Substitutions in a nanobody designed against a Roseivirga lipocalin-like protein

The target, a lipocalin-like domain-containing protein from Roseivirga, or possibly one domain of it: MKKSIYLLLLISFASCRNTDHLSPLDLVGTWQNTALNVDINSVNDTDSMSTLVVAPGEWEKVLSIKPIKTTYWTDGTFASVYIGLDGKELGREKGKWSISNDSLILVSNNYRNAYRVTFSKDQARFVSLLDWDQDGSRDDLYDGWQKKVN

The starting nanobody: QVQLVESGGGLVQAGGSLRLSCAASGANINLLRVTWFRQAPGKEREFVAAVLTVLDITTYLPSVKGRFTISRDNAKNTVYLQMSSLKPEDTAVYYCGGKIFPPSQSRDNYNYWGQGTQVTVSS

This is the structural model for those sequences.
């Protein structure tokens, strides 16, 4: 049984575990990517669009990296760790997370991304508009699935 | 550890051509968004061209569009910048920068940089 009752008193929600609201209790822990869909719009100076699809089980084949591990801690920090297929750490990203209006806000050195997060058992879906092709517009639809691994 | 090494710079006459190479080691280039930057003396570093390698999506600085072409060879784990119709204002040190895909962490923060290769275009 989790002891995050203090935070729940301000939300005044029912004890139902299948809520649609984003709760820190559901987020804290370590997650791994399982699937991803990114719709890339307005590819530099054109009307063209592209879609990146990573189906379940295809992460390593498509992206040439292990599923990304992201840990959210109770102190409001997070880290994502990038591991190569040979098991070596390629890099990591660190920052702060918070929840505002049912959105997960991630802040790191030079960015702030907002995600709509929904939970289903040990899985979560992260949806956002991002600047994926780095053309200066946040018009690319990120739709990623993750599973909790502890 | 991921490393990037540029090569292919040199001295060339205006109107000439060069091909720069950005060889990666320690990671497959499909893991990376690879970007070419350049820096002329006394100026800030300037974006030139980028490729999102997994989708082969390219972006160019307007002043080089049609003259420069970014491409790749997955077997050599290398990204190329083919530069044609070179002008004296293209004179700069050219750098390749790499960012681990997915690039959602930061638009302007690159994890890996090469040492640079000098391109000099004489009139």

The target site included strand residues L36, I40, L52, Y82, L90 and E93, helical residues W59, V62 and L63, and a loop running from D131 to G136. Both chains are numbered sequentially, without an antibody numbering scheme. All structures and outcomes were computed, not measured by experiment. The starting design, which could not be placed reliably on the target, served as the initial lead.

The first variant combined V to I at position 54 in CDR2 with F to P at position 101 in CDR3. The predicted effect on binding, judged against the current lead, was neutral. I54 rested on target L52 and V62, and P101 on target W132. These were plausible hydrophobic pairings, but they brought no advantage and were not kept.

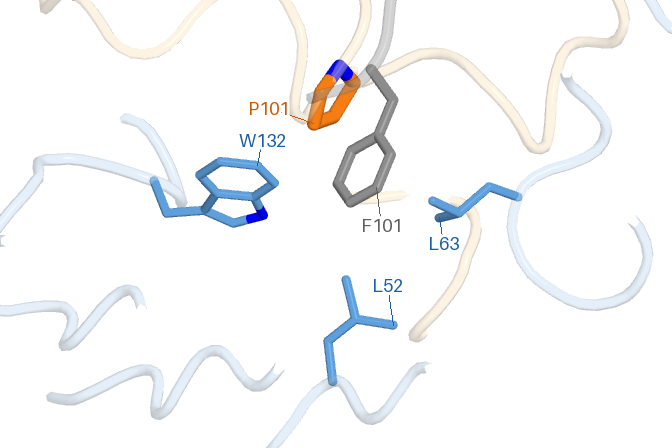
F to P at position 101 near target L52, L63 and W132, with the old side chain gray, the new one orange and target residues blue. Here and below, any dashes link polar atoms that lie close in one sampled model; the description keeps to bonds found in a majority of the models.

The next variant carried L to P at position 52 and T to R at position 58 in CDR2, plus I to N at position 100 in CDR3. It was predicted to perform worse than the current lead and was dropped. Neither design had a dependable placement, so contacts could not explain the decline.

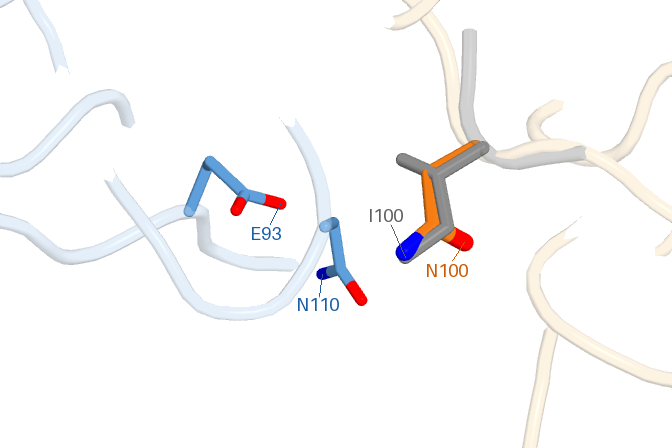
I to N at position 100 near target E93 and N110, with the old binder overlaid on the new pose.

I to H at position 57 in CDR2, together with F to L at position 101, was predicted to be binding-neutral. H57 lay against target V43, while L101 met target W132, as proline had. Offering that tryptophan another nonpolar partner was not enough to displace the lead.

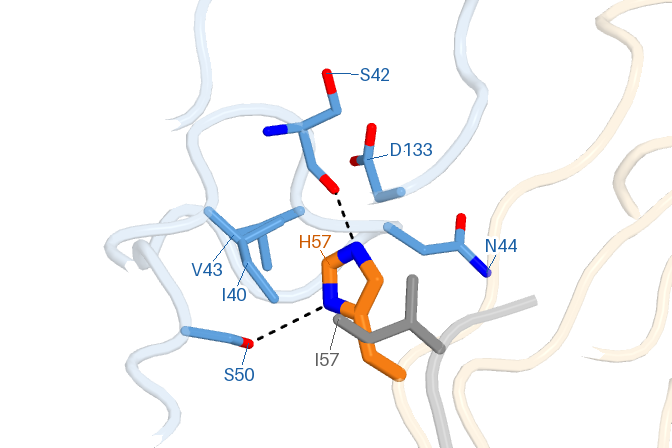
I to H at position 57 among target I40, V43, N44 and S50.

L to A at position 55 in CDR2 came with two CDR3 substitutions, P to L at position 103 and R to K at position 107. Their modelled effect on binding was neutral. The placement remained too uncertain to interpret, and the starting design stayed in front.

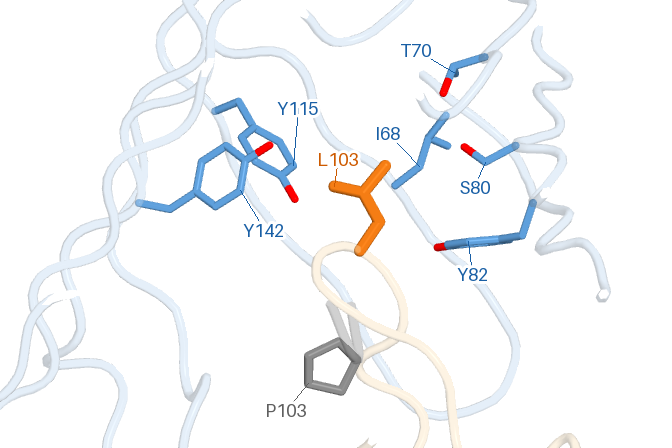
P to L at position 103 near target I68, Y82 and Y115, with the old binder overlaid on the new pose.

With L to A at position 31 in CDR1 and N to D at position 109 in CDR3, predicted affinity rose sharply, and this variant became the current lead. It had a defined placement, with A31 against target S64. The smaller side chain may have let CDR1 settle more easily. D109 sat near target E93, a pairing of negative charges that does not explain a gain. Neither substitution could be credited alone.

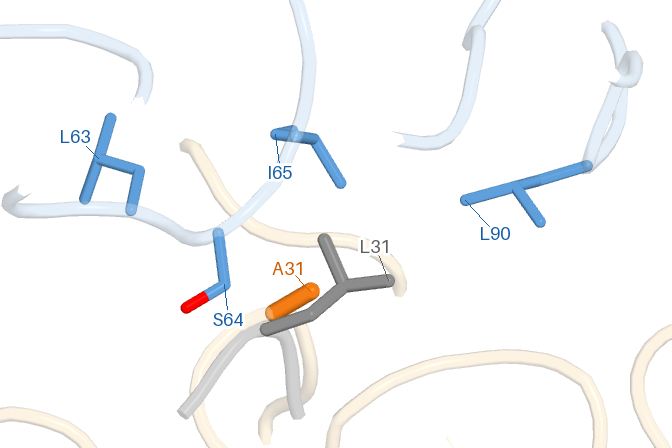
L to A at position 31 beside target L63, S64 and I65.

The effect of A to L at position 31 with F to Y at position 101 was a reduction in predicted binding, so neither was kept. The restored leucine touched target I65 instead of S64, and binder A27 lost target L90. F101 had reached target L52, L63 and W132, whereas Y101 kept only W132. The result fitted a preference for a small residue at 31, although a hydroxyl added in greasy surroundings could also have been responsible.

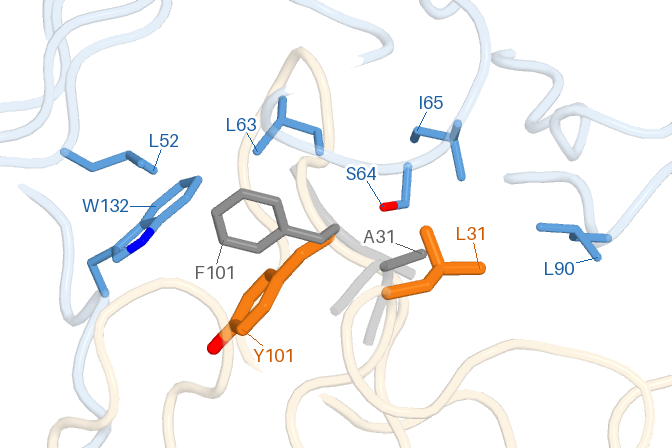
F to Y at position 101 and A to L at position 31, with target L52, L63, I65 and W132.

A variant with R to G at position 33 in CDR1 and L to Y at position 52 performed worse than the current lead in the predictions and was discarded. Glycine gave up the arginine's contact with target Q134. Tyrosine lay against target W132, as leucine had, but binder V2 and P102 lost target L90 and I68, respectively. The bulkier ring may have disturbed the wider fit.

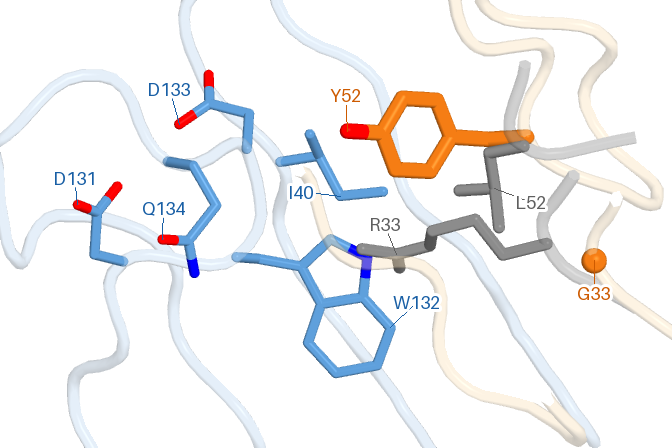
L to Y at position 52 and R to G at position 33, with target I40, W132 and Q134.

F to I at position 101 with R to D at position 107 left modelled binding about the same. I101 retained target W132 but lost L52 and L63. D107 only grazed target Q134, whose backbone the arginine had hydrogen bonded, while binder A50 gained contact with Q134. The lead stood, but evidently neither original side chain was indispensable.

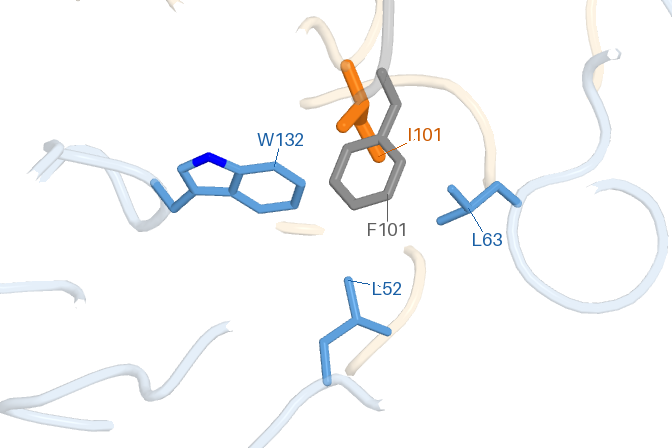
F to I at position 101 near target L52, L63 and W132.

The predicted effect of L to H at position 55 and I to T at position 57 was neutral. H55 preserved the contact with target L52 and added a hydrogen bond to the backbone of target T51. The shorter T57 kept target V43 but lost I40, which binder L52 picked up. Gains and losses may have balanced, and the lead was unchanged.

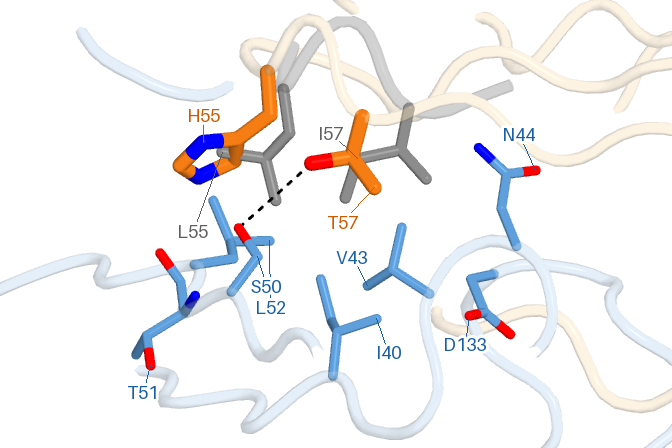
I to T at position 57 and L to H at position 55, with target I40, V43, T51 and L52.

For I to R at position 57 with D to P at position 108 in CDR3, predicted affinity stayed level. R57 kept target I40, lost V43, and hydrogen bonded to target S50 and the backbone of S48. P108 brushed target Y82 and E93, where aspartate had brushed N110. The nanobody shifted, gaining hydrogen bonds through its Q105 but losing those between its T58 and target N44. The new bonds apparently just replaced old ones, and the variant was not kept.

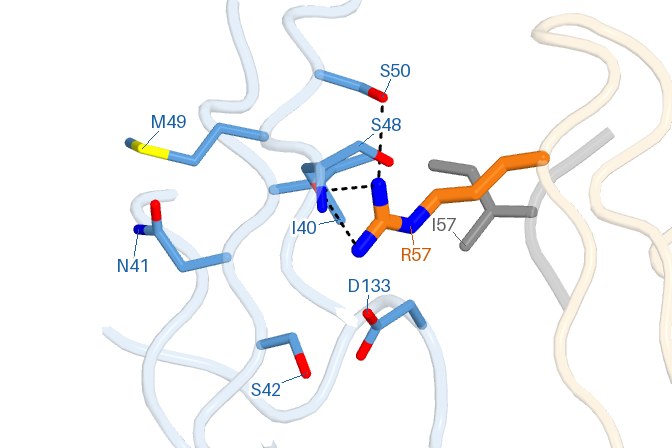
I to R at position 57 near target I40, S48 and S50.

R to G at position 33 was then paired with Y to W at position 112 in CDR3. The predicted effect against the current lead was neutral, and neither was adopted. G33 again lost target Q134. W112 leaned on target L90, replacing the tyrosine's hydrogen bond to that residue's backbone. The nanobody shifted, and the backbone of its P103 and Q105 bonded to Q134. Glycine's tolerance here cast more suspicion on tyrosine at 52 in the earlier decline.

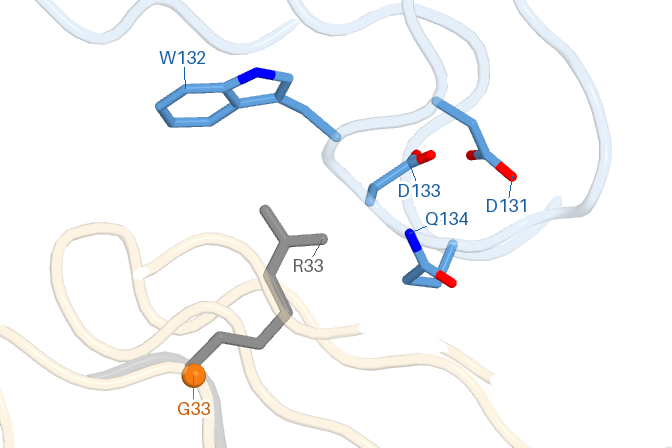
R to G at position 33 beside target W132, D133 and Q134.

The variant with D to S at position 109 and Y to V at position 112 was predicted to perform on par with the current lead, which remained. S109 removed the like-charge pairing with target E93 and only skimmed target N110. V112 lost the hydrogen bond to target L90 and had no lasting contact. These effects may have cancelled, or both may have been minor.

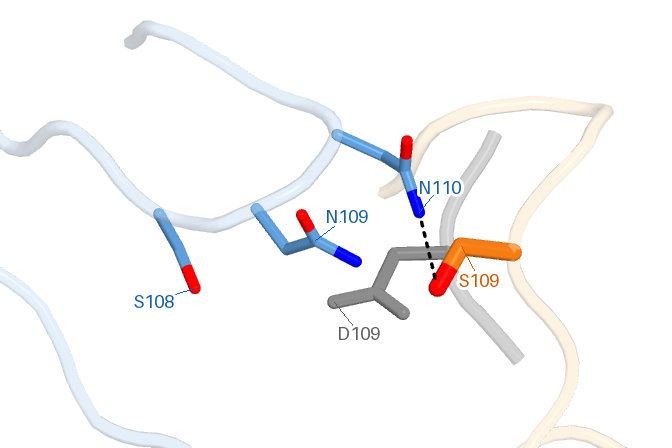
D to S at position 109 near target S108, N109 and N110.

L to V at position 52 with Q to A at position 105 in CDR3 helped predicted binding, and both were carried forward. V52 touched target D133 as well as W132. A105 surrendered glutamine's hydrogen bond to target E93 and contact with Y111, but its backbone bonded to target R138. Binder A31, A50 and F101 gained target I65, Q134 and L36, respectively, though P102 lost target I68. Trimming these side chains plausibly allowed a closer fit.

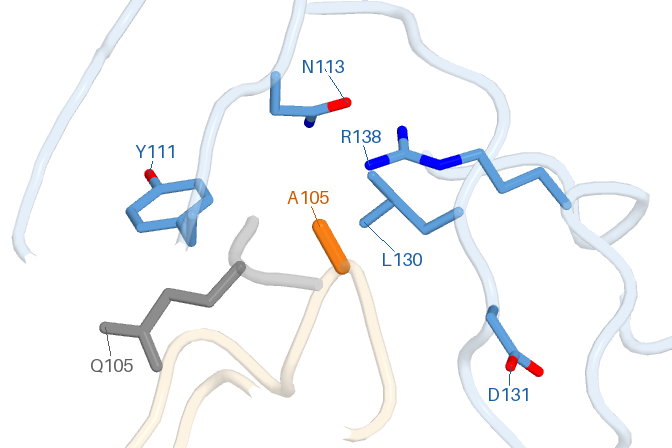
Q to A at position 105 near target Y111 and R138, with the old binder overlaid on the new pose.

The modelled effect of T to P at position 53 in CDR2, V to I at position 54 and P to G at position 103 was favorable, making this variant the current lead. Valine had only just reached target L52, V62 and L63, and the longer isoleucine nestled against them. Position 53 made no lasting contact before or after, and G103 loosened the proline's contact with target W132. Binder L55, F101 and P102 gained target T51, L52 and L36, respectively, while R33 and A50 lost target Q134. Better hydrophobic filling is a reasonable inference, but I54 had brought no gain in the first variant and may depend on its surroundings.

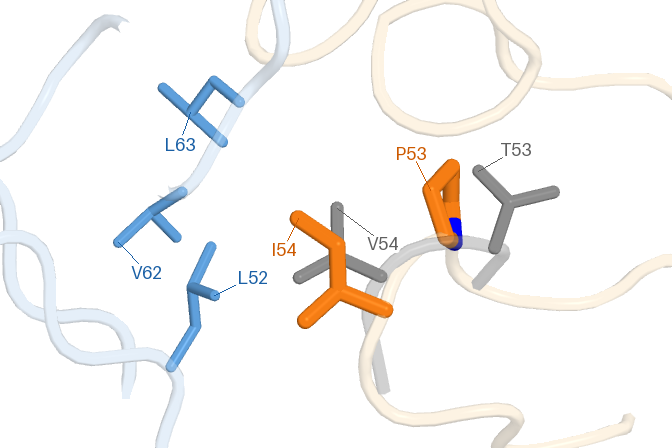
V to I at position 54 and T to P at position 53, with target L52, V62 and L63.

With V to F at position 52, T to S at position 59 beside it in CDR2, and R to K at position 107, predicted affinity fell, and the variant was dropped. F52 kept target W132 and D133 but lost I40. T59 had hydrogen bonded to the backbone of target D133 and touched Q134 and D135, whereas S59 hardly reached D133. K107 lost the hydrogen bond to target Q134, and binder K99 lost its salt bridge with target E93. Since aspartate had been tolerated at 107, positions 52 and 59 seemed the likelier causes.

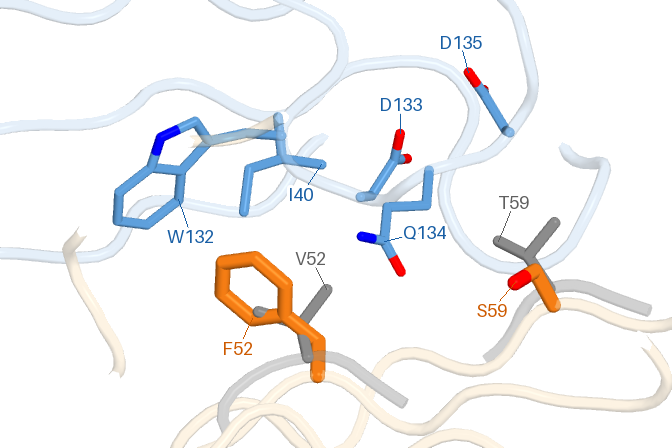
V to F at position 52 and T to S at position 59, with target I40, W132, D133 and Q134.

The best design overall carried A31, V52, P53, I54, G103, A105 and D109. It was predicted to bind far better than the start, with a confidently modelled interface.

Its sequence: QVQLVESGGGLVQAGGSLRLSCAASGANINALRVTWFRQAPGKEREFVAAVVPILDITTYLPSVKGRFTISRDNAKNTVYLQMSSLKPEDTAVYYCGGKIFPGSASRDDYNYWGQGTQVTVSS

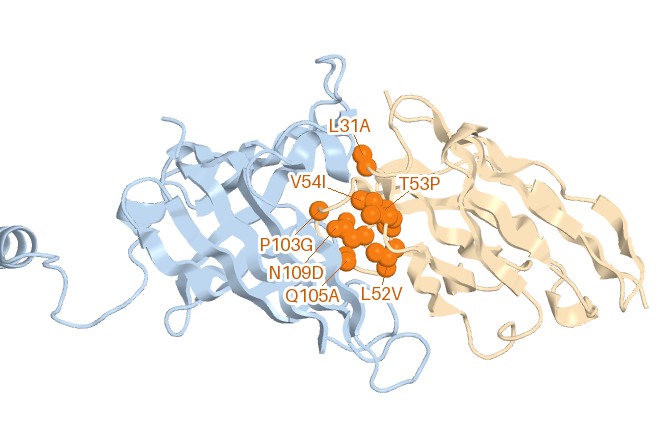
The final complex, with the target pale blue, the binder pale orange and side chains that differ from the start as orange spheres.

For this target, the predictions favor a hydrophobic center. Binder I54 and F101 covered target L52 and L63, while binder V52, F101, P102 and A105 gathered around target W132. Binder L55, I57 and I100 extended the nonpolar surface, although 55 and 57 tolerated polar replacements. Around this center, binder R33, T59, S106, R107 and Y110 hydrogen bonded to the target's W132 to Q134 stretch, and binder K65 and K99 formed salt bridges with target D45 and E93.

The predictions also favor small side chains at binder positions 31 and 105, a compact branched one at 52, isoleucine at 54 and retaining threonine at 59. They argue against proline or an aromatic ring at 52, and against restoring leucine at 31 alongside tyrosine at 101. Extra hydrogen bonds were no guarantee of progress. Because substitutions always came in groups, these preferences remain inferences from combinations.